# Mutational analysis of a nanobody against a bacterial YlxR domain-containing protein

The surface that the nanobody covered on its target, a bacterial YlxR domain-containing protein, was formed mostly by loops, with contributions from a strand and a helix near the C-terminus. It combined basic side chains, a pair of glutamines and several hydrophobic residues.

Target sequence: MALPNWYRRCIGCGEGRDKRKMLRIVKNKGQAPELDLQQKKPGRGAYVCPNSQCVMLARKKRGLERSFRCSVDDQIYEKLIQQVSAVENRKS

Starting nanobody sequence: QVQLQESGGGLVQAGGSLRLSCAASGRTSSIYNMGWFRQAPGKEREFVAAILYINDYTYDADSVKGRFAISRDNAKNTVYLQMNSLKPEDTAVYYCAATDLVTITVGPDEYDYWGQGTQVTVSS

Folding the sequences together gives this model.
């Protein structure tokens, strides 16, 4: 069964959706993983829903490490949590 | 369901400035991306600028880069377009738009919610 090119699964909750509704983290050989807001950087991508629950679950499950098959500095998870929490707080 | 309301349009002489506002109301929790488009008579609606709520990342169309700046108020669901050094070719109806996409998007078809528009007229 072929899935559309825009379809990806969240590394936190495992739910599939349009990749443009998720945050992309990109990994290139010899470089630290980084947030790719435009989804245009070359490299292996991992996707997570833009909310703190999914980011925290991804961190607990080591979702980036599994996706990239390498060790990942916790700093990228902390950055993601900070970014999504700031957005969530604008609504209170 | 999200409702968008523009304000701040009007008549201004070339070289002048205007500040447009767009207030969002309703179920705004899924809105991560807001932008401005404009449409001159007889032309297609064109992208002007957009801002991501994730980190306030902004992107401006080349035709307005350096003259227009999009911003937002963290305390309100309001987005602004500061328009400086206005030219007669900036005359158009300006529309605010919103989407749940988390990437900057320039295509009008990718925006789910639209305001009714505000007229900006730049006289020579």

Residues were numbered sequentially along each chain, without an antibody numbering scheme. At the outset, the binder's CDR3 lay against target Arg20, Lys21, Met22, Gln38, Gln39 and Pro50. CDR2 met target Leu23, Leu37, Gln38 and the helical residues Gln83, Val87 and Arg90, while CDR1 reached target Pro50, Val87, Arg90 and Lys91.

All structures and binding changes were computed by a model, and none was measured. Each round introduced mutations into the best design so far, termed the parent.

## Round 1. Binder positions 52, 53 and 101

The combination p.Leu52Phe/p.Tyr53Trp/p.Leu101Phe was predicted to hurt binding severely, and the starting design remained the parent. In that design, Leu52 rested on target Leu37, Tyr53 on target Arg90, and Leu101 on target Arg20 and Lys21. Each replacement added aromatic bulk, which may have crowded the interface. The variant could not be placed reliably, however, so its new contacts were unknown.

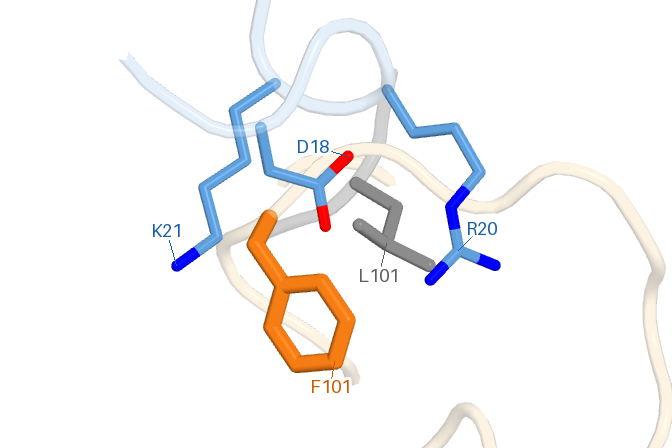
Binder p.Leu101Phe is superimposed on the parent's pose, with the old side chain in gray, the new one in orange, and target Asp18, Arg20 and Lys21 in blue. Each close-up shows one of several predicted models, with close polar atoms joined by dashes; the discussion ignores those that don't recur across predictions.

## Round 2. Binder positions 54, 55 and 104

The model suggested that p.Ile54Pro/p.Asn55Thr/p.Ile104Val hindered recognition of the target, and the parent was kept. Binder Ile54 had nestled among target Leu23, Gln83 and Val87, with Asn55 against target Leu37 and Ile104 against target Gln38. No dependable binding mode emerged for the variant. Proline restricts the backbone and valine is shorter than isoleucine, so a distorted CDR2 and looser packing were both plausible causes.

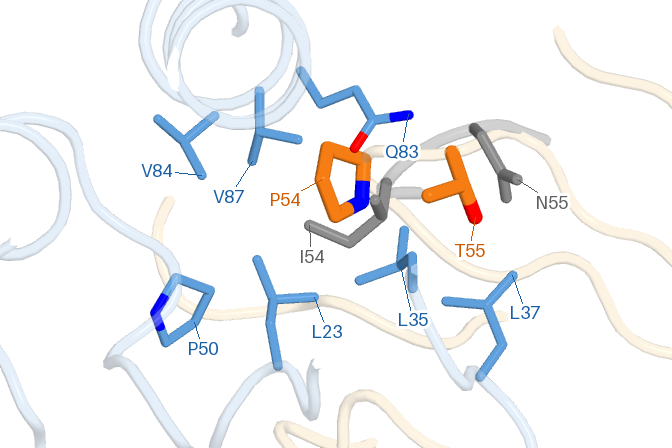
Binder p.Ile54Pro/p.Asn55Thr is shown with target residues including Leu23, Leu37, Gln83 and Val87.

## Round 3. Binder positions 29, 52 and 101

Variant p.Ser29Arg/p.Leu52Phe/p.Leu101Ile had a far lower predicted affinity than the parent and was discarded. Binder Ser29 had formed a backbone hydrogen bond with target Lys91, while the two leucines covered target Leu37, Arg20 and Lys21. The variant's orientation was uncertain, although an arginine near the target's basic C-terminus might have been repelled. Phe52 had now appeared in two large losses, neither of which isolated its effect.

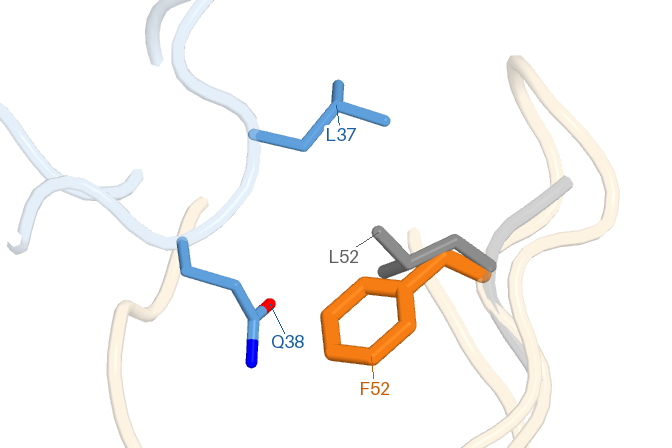
Binder p.Leu52Phe is overlaid on the parent's pose beside target Leu37 and Gln38.

## Round 4. Binder positions 57 and 102

In terms of modelled binding, p.Tyr57Thr/p.Val102Trp made the nanobody far inferior to the parent, which was retained. Binder Tyr57 had leaned on target Gln38. Binder Val102 had shared a main-chain hydrogen bond with target Arg20 and fitted its side chain among target Lys21, Met22 and Pro50. No trustworthy complex was obtained. Tryptophan was probably too large for that niche, though losing the ring at position 57 may also have mattered.

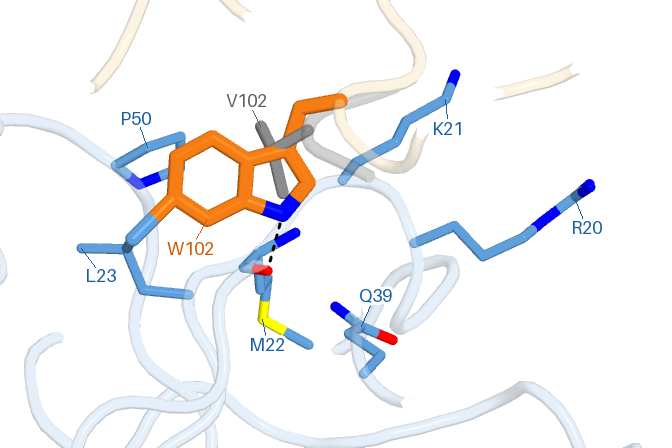
Binder p.Val102Trp is shown among target Arg20, Lys21, Met22, Leu23, Gln39 and Pro50.

## Round 5. Binder positions 32 and 103

The next pair, p.Tyr32Pro/p.Thr103Leu, greatly weakened predicted binding and was not carried forward. In the parent, Tyr32 lay across target Pro50 and Val87, and Thr103 touched target Gln39. The model did not settle on a position for the variant. Proline lacks the reach of tyrosine and could have bent CDR1, but its effect could not be separated from that of the leucine.

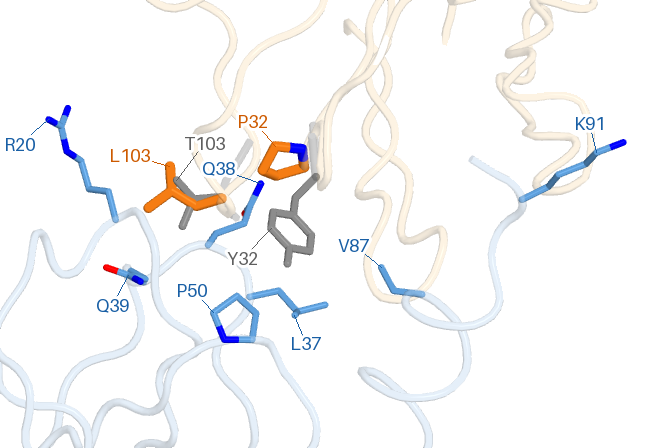
Binder p.Tyr32Pro/p.Thr103Leu is drawn with target residues including Gln38, Gln39, Pro50 and Val87.

## Round 6. Binder positions 100 and 101

According to the model, p.Asp100Leu/p.Leu101Val impaired recognition, so the parent stood. Binder Asp100 had lain against target Lys21 and formed a salt bridge with it, while Leu101 contacted target Arg20 and Lys21. The new contacts could not be established, but leucine cannot form a salt bridge, and the shorter valine would presumably cover less of the aliphatic stems of these basic residues.

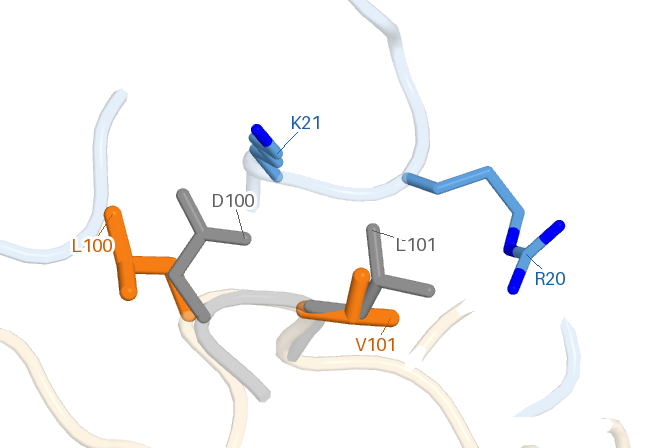
Binder p.Asp100Leu/p.Leu101Val is shown next to target Arg20 and Lys21.

## Round 7. Binder positions 32 and 52

Variant p.Tyr32Arg/p.Leu52Ile had a predicted affinity similar to that of the parent and did not replace it. Binder Arg32 preserved the tyrosine's contacts with target Pro50 and Val87 and donated a hydrogen bond to the Pro50 backbone. Binder Ile52 only grazed target Leu37, where leucine had packed, while Thr103 gained contact with target Arg20. Gains and losses may have cancelled, with the long stem and polar tip of arginine apparently standing in for tyrosine.

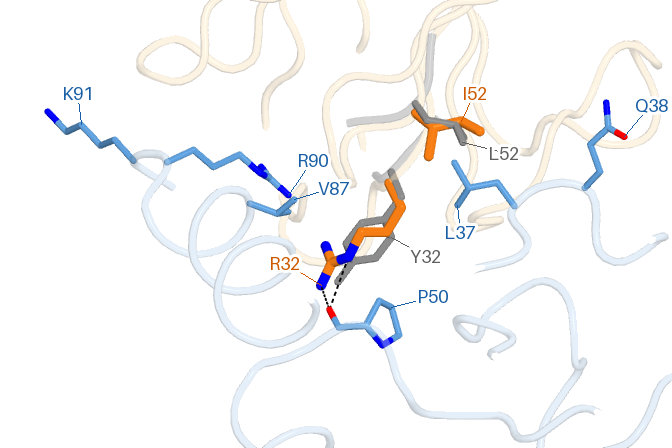
Binder p.Tyr32Arg/p.Leu52Ile appears with target residues including Leu37, Pro50 and Val87.

## Round 8. Binder positions 32, 54 and 57

For binding the target, p.Tyr32Glu/p.Ile54Leu/p.Tyr57Arg was computed to be far inferior to the parent and was set aside. The original residues had covered target Pro50 and Val87 (Tyr32), Leu23, Gln83 and Val87 (Ile54), and Gln38 (Tyr57). Exchanging two aromatic rings for charged groups may have cost packing, particularly where glutamate faced a nonpolar surface. Without a credible structure, no single mutation could be blamed.

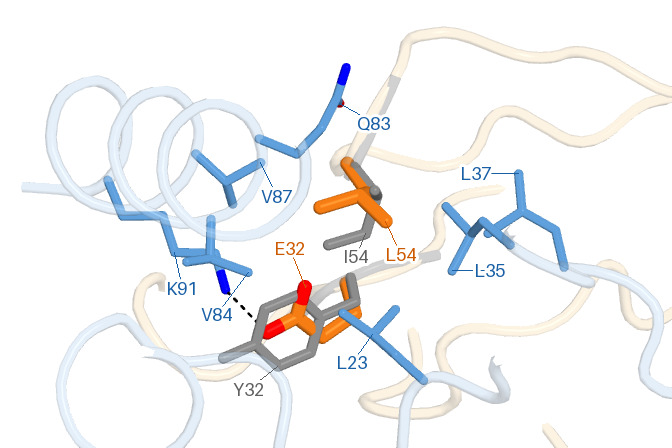
Binder p.Tyr32Glu/p.Ile54Leu is shown with target residues including Leu23, Gln83, Val87 and Lys91.

## Round 9. Binder positions 53, 54 and 101

The set p.Tyr53Ile/p.Ile54His/p.Leu101Glu was expected to harm binding greatly, leaving the parent in place. It altered the residues facing target Arg90, the patch around target Leu23 and Val87, and target Arg20 and Lys21, and no reliable arrangement was found. Histidine may have been too polar for the hydrophobic patch. Glutamate might seem suited to the basic pair, but any attraction was insufficient to rescue this combination.

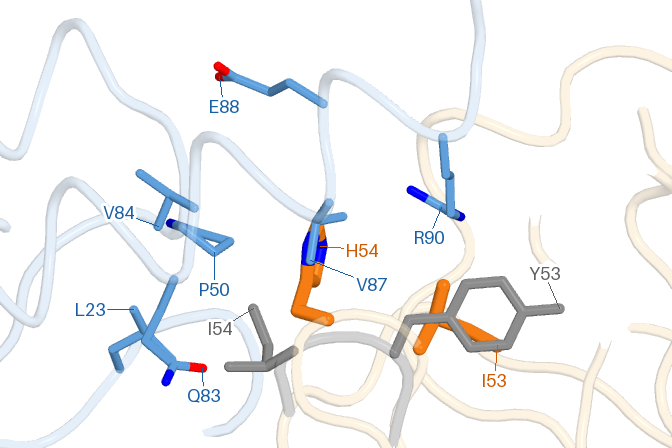
Binder p.Tyr53Ile/p.Ile54His is laid onto the parent's pose near target residues including Leu23, Gln83, Val87 and Arg90.

## Round 10. Binder positions 55 and 110

The model indicated that p.Asn55Asp/p.Glu110Asp enhanced recognition, and this variant became the parent. Binder Asp55 rested on target Leu37 as asparagine had, and Asp110 retained the salt bridge to target Arg20, so the contacts did not explain the gain. An extra negative charge may have suited the basic target, or the shorter acid may have held its salt bridge with less loss of flexibility.

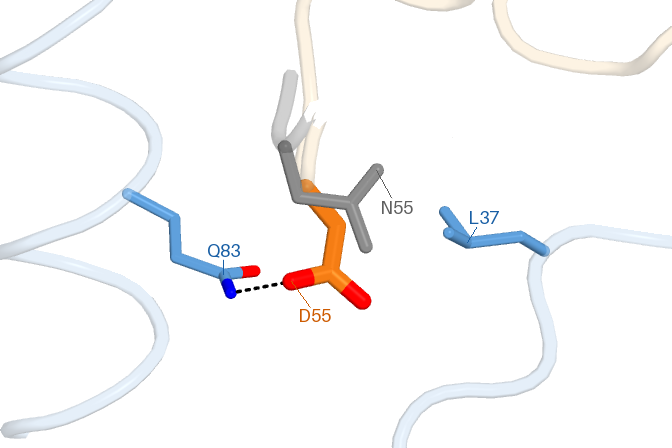
Binder p.Asn55Asp is shown beside target Leu37 and Gln83.

## Round 11. Binder positions 57, 100 and 101

Variant p.Tyr57Gln/p.Asp100Tyr/p.Leu101Phe showed a much lower computed affinity than the new parent and was rejected. It removed the ring that had met target Gln38 and the carboxylate paired with target Lys21, and it enlarged the residue lying on target Arg20 and Lys21. Its placement remained unresolved. As in round 6, loss of the salt bridge was a possible cause, perhaps compounded by adjacent aromatic rings in CDR3.

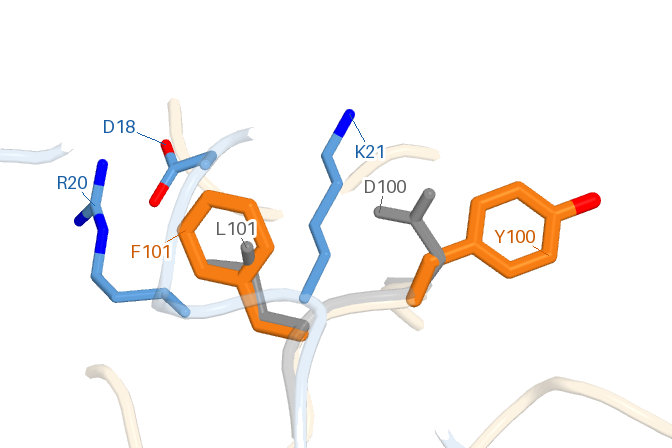
Binder p.Asp100Tyr/p.Leu101Phe is drawn with target Asp18, Arg20 and Lys21.

## Round 12. Binder positions 32, 102 and 110

In predicted binding, p.Tyr32His/p.Val102Ala/p.Asp110Glu left the nanobody inferior to the parent, which was kept. In this parent, Tyr32 contacted target Pro50 and Val87 and hydrogen-bonded to the Pro50 backbone, whereas His32 kept only the packing against Pro50. Binder Ala102 preserved the main-chain bond to target Arg20 but lost the valine's contacts with target Lys21, Met22, Leu23 and Pro50. The restored Glu110 still paired with target Arg20.

Elsewhere, binder Thr28 lost a backbone hydrogen bond to target Arg90, and binder Asp55 and Tyr57 parted from target Leu37 and Gln38. Binder Arg72 approached the like-charged target Arg90, while Thr103 gained contact with target Arg20 and a hydrogen bond to the backbone of target Leu37. On balance, the smaller side chains appeared to leave the interface underfilled.

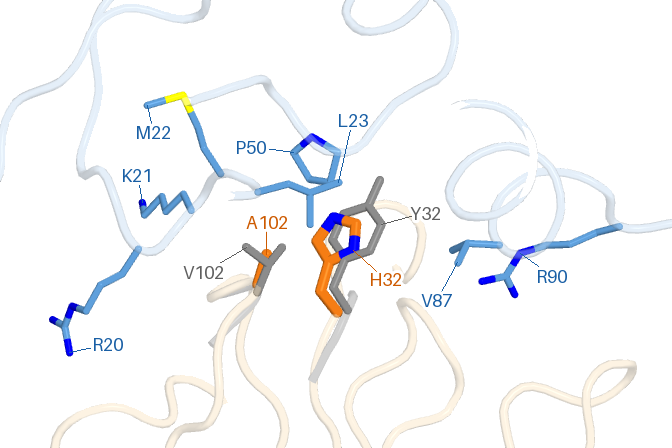
Binder p.Tyr32His/p.Val102Ala is shown with target residues including Arg20, Lys21, Met22, Pro50 and Val87.

## Round 13. Binder positions 32 and 110

The pair p.Tyr32Gln/p.Asp110Glu hurt modelled binding badly and was dropped. No firm geometry was obtained from which to read new contacts. Glutamine can form hydrogen bonds, but it may have been too short to reproduce the tyrosine's hold on target Pro50 and Val87. The reversion opposite target Arg20 also undid part of round 10 and could have contributed.

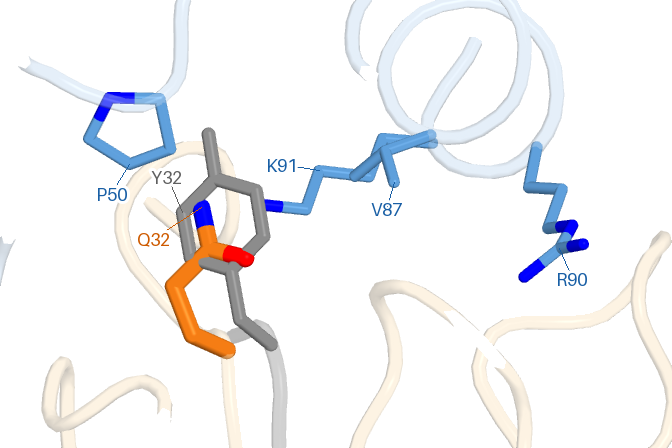
Binder p.Tyr32Gln appears beside target Pro50, Val87, Arg90 and Lys91.

## Round 14. Binder positions 53 and 54

The model suggested that p.Tyr53Leu/p.Ile54Leu improved recognition, and both mutations passed into the parent. Binder Tyr53 had rested on target Arg90, whereas Leu53 only brushed target Val87 and Arg90. Binder Ile54 had by now been touching target Leu23, Leu37, Gln83, Val84 and Val87. Its replacement, Leu54, stayed against Leu23 and Val87 and formed a backbone hydrogen bond with Gln83, while binder Val102 lost contact with target Leu23.

Because packing diminished, the gain may have reflected the new hydrogen bond or a more relaxed CDR2. The result also suggested that Leu54 alone had not caused the loss in round 8.

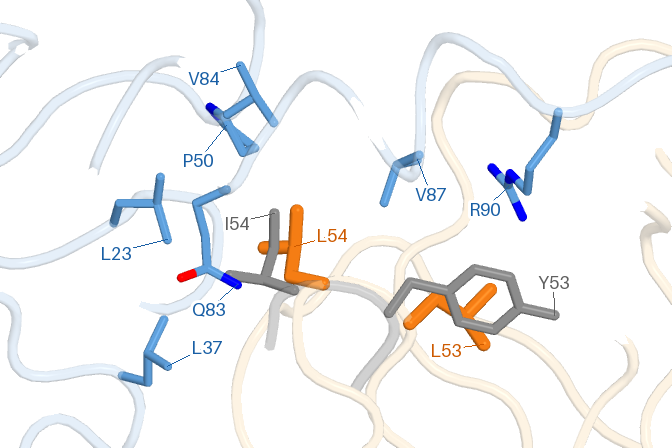
Binder p.Tyr53Leu/p.Ile54Leu is shown with target residues including Leu23, Gln83, Val87 and Arg90.

## Round 15. Binder positions 33, 103 and 105

Variant p.Asn33Leu/p.Thr103Ile/p.Thr105Ser had a higher predicted affinity than the parent and succeeded it. Binder Ile103 kept the threonine's contacts with target Gln38 and Gln39 and extended to target Arg20. Binder position 33 made no persistent target contact before or after, and Ser105 gave up a marginal one with target Arg20. The larger nonpolar surface of isoleucine offered the most direct explanation, although the other mutations could have helped by shaping the loops.

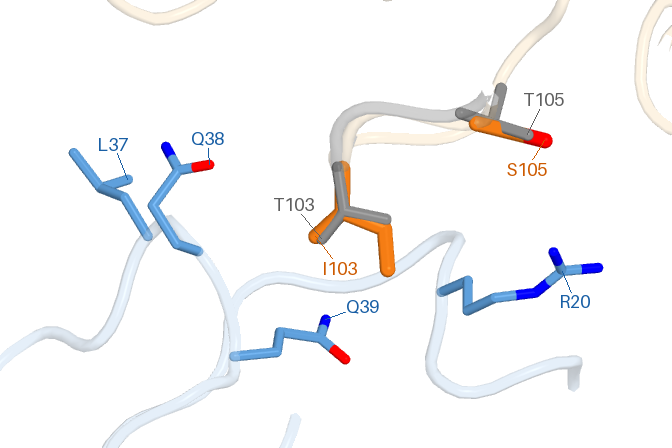
Binder p.Thr103Ile/p.Thr105Ser is drawn with target Arg20, Leu37, Gln38 and Gln39.

## Round 16. Binder positions 56 and 101

In terms of expected binding, p.Asp56Arg/p.Leu101Asp was far inferior to the parent and was not adopted. Binder Asp56 had formed a salt bridge with target Arg90, and Leu101 had lain along target Arg20 and Lys21. The variant could not be positioned with any certainty. Charge reversal presumably turned attraction to Arg90 into repulsion, and aspartate at position 101 would have offered little nonpolar surface.

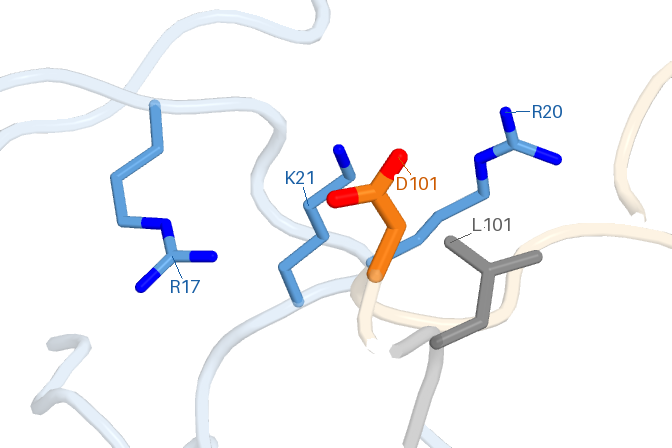
Binder p.Leu101Asp is superimposed on the parent's pose beside target Arg17, Arg20 and Lys21.

## The final design and the preferences of the target

The best design overall was that of round 15, which carried p.Asn33Leu/p.Tyr53Leu/p.Ile54Leu/p.Asn55Asp/p.Thr103Ile/p.Thr105Ser/p.Glu110Asp. Its predicted binding was far better than that of the starting nanobody, and its interface was modelled with confidence.

Final nanobody sequence: QVQLQESGGGLVQAGGSLRLSCAASGRTSSIYLMGWFRQAPGKEREFVAAILLLDDYTYDADSVKGRFAISRDNAKNTVYLQMNSLKPEDTAVYYCAATDLVIISVGPDDYDYWGQGTQVTVSS

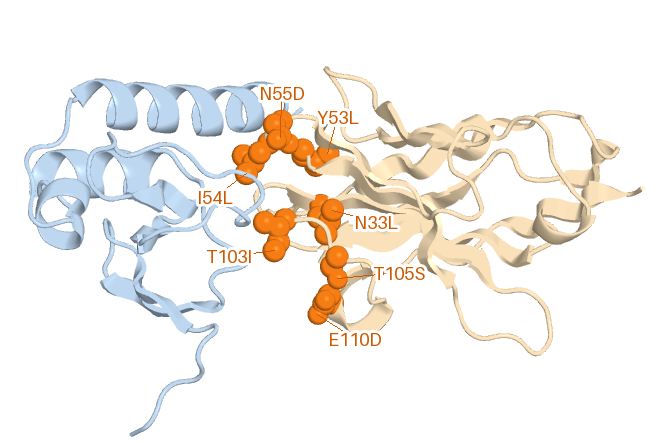
The whole final complex is shown with the target in pale blue, the binder in pale orange, and side chains that differ from the start as orange spheres.

Because mutations always came in groups, preferences at single positions remained inferences. The predictions favored a binder that met the target's basic residues with acids: Asp100 opposite target Lys21, Asp110 opposite target Arg20, and Asp56 opposite target Arg90. They also favored a medium-sized aliphatic stretch in CDR3. Within it, Leu101 covered target Arg20 and Lys21, Val102 filled the niche by target Met22 and Pro50 while bonding to the Arg20 backbone, and Ile103 spanned target Arg20, Gln38 and Gln39.

In CDR1, the predictions favored a long hydrogen-bond donor at position 32 that could cover target Pro50 and Val87, either tyrosine or, apparently, arginine. In CDR2, they favored leucines at positions 53 and 54 along the target helix, with backbone hydrogen bonds to target Arg90 and Gln83, accompanied by Asp55 on target Leu37 and Tyr57 on target Gln38. They disfavored combinations that removed the acids at binder positions 56 or 100, replaced Tyr57 or Leu101, enlarged or shrank Val102, shortened Tyr32, placed phenylalanine at position 52, or introduced proline at positions 32 or 54.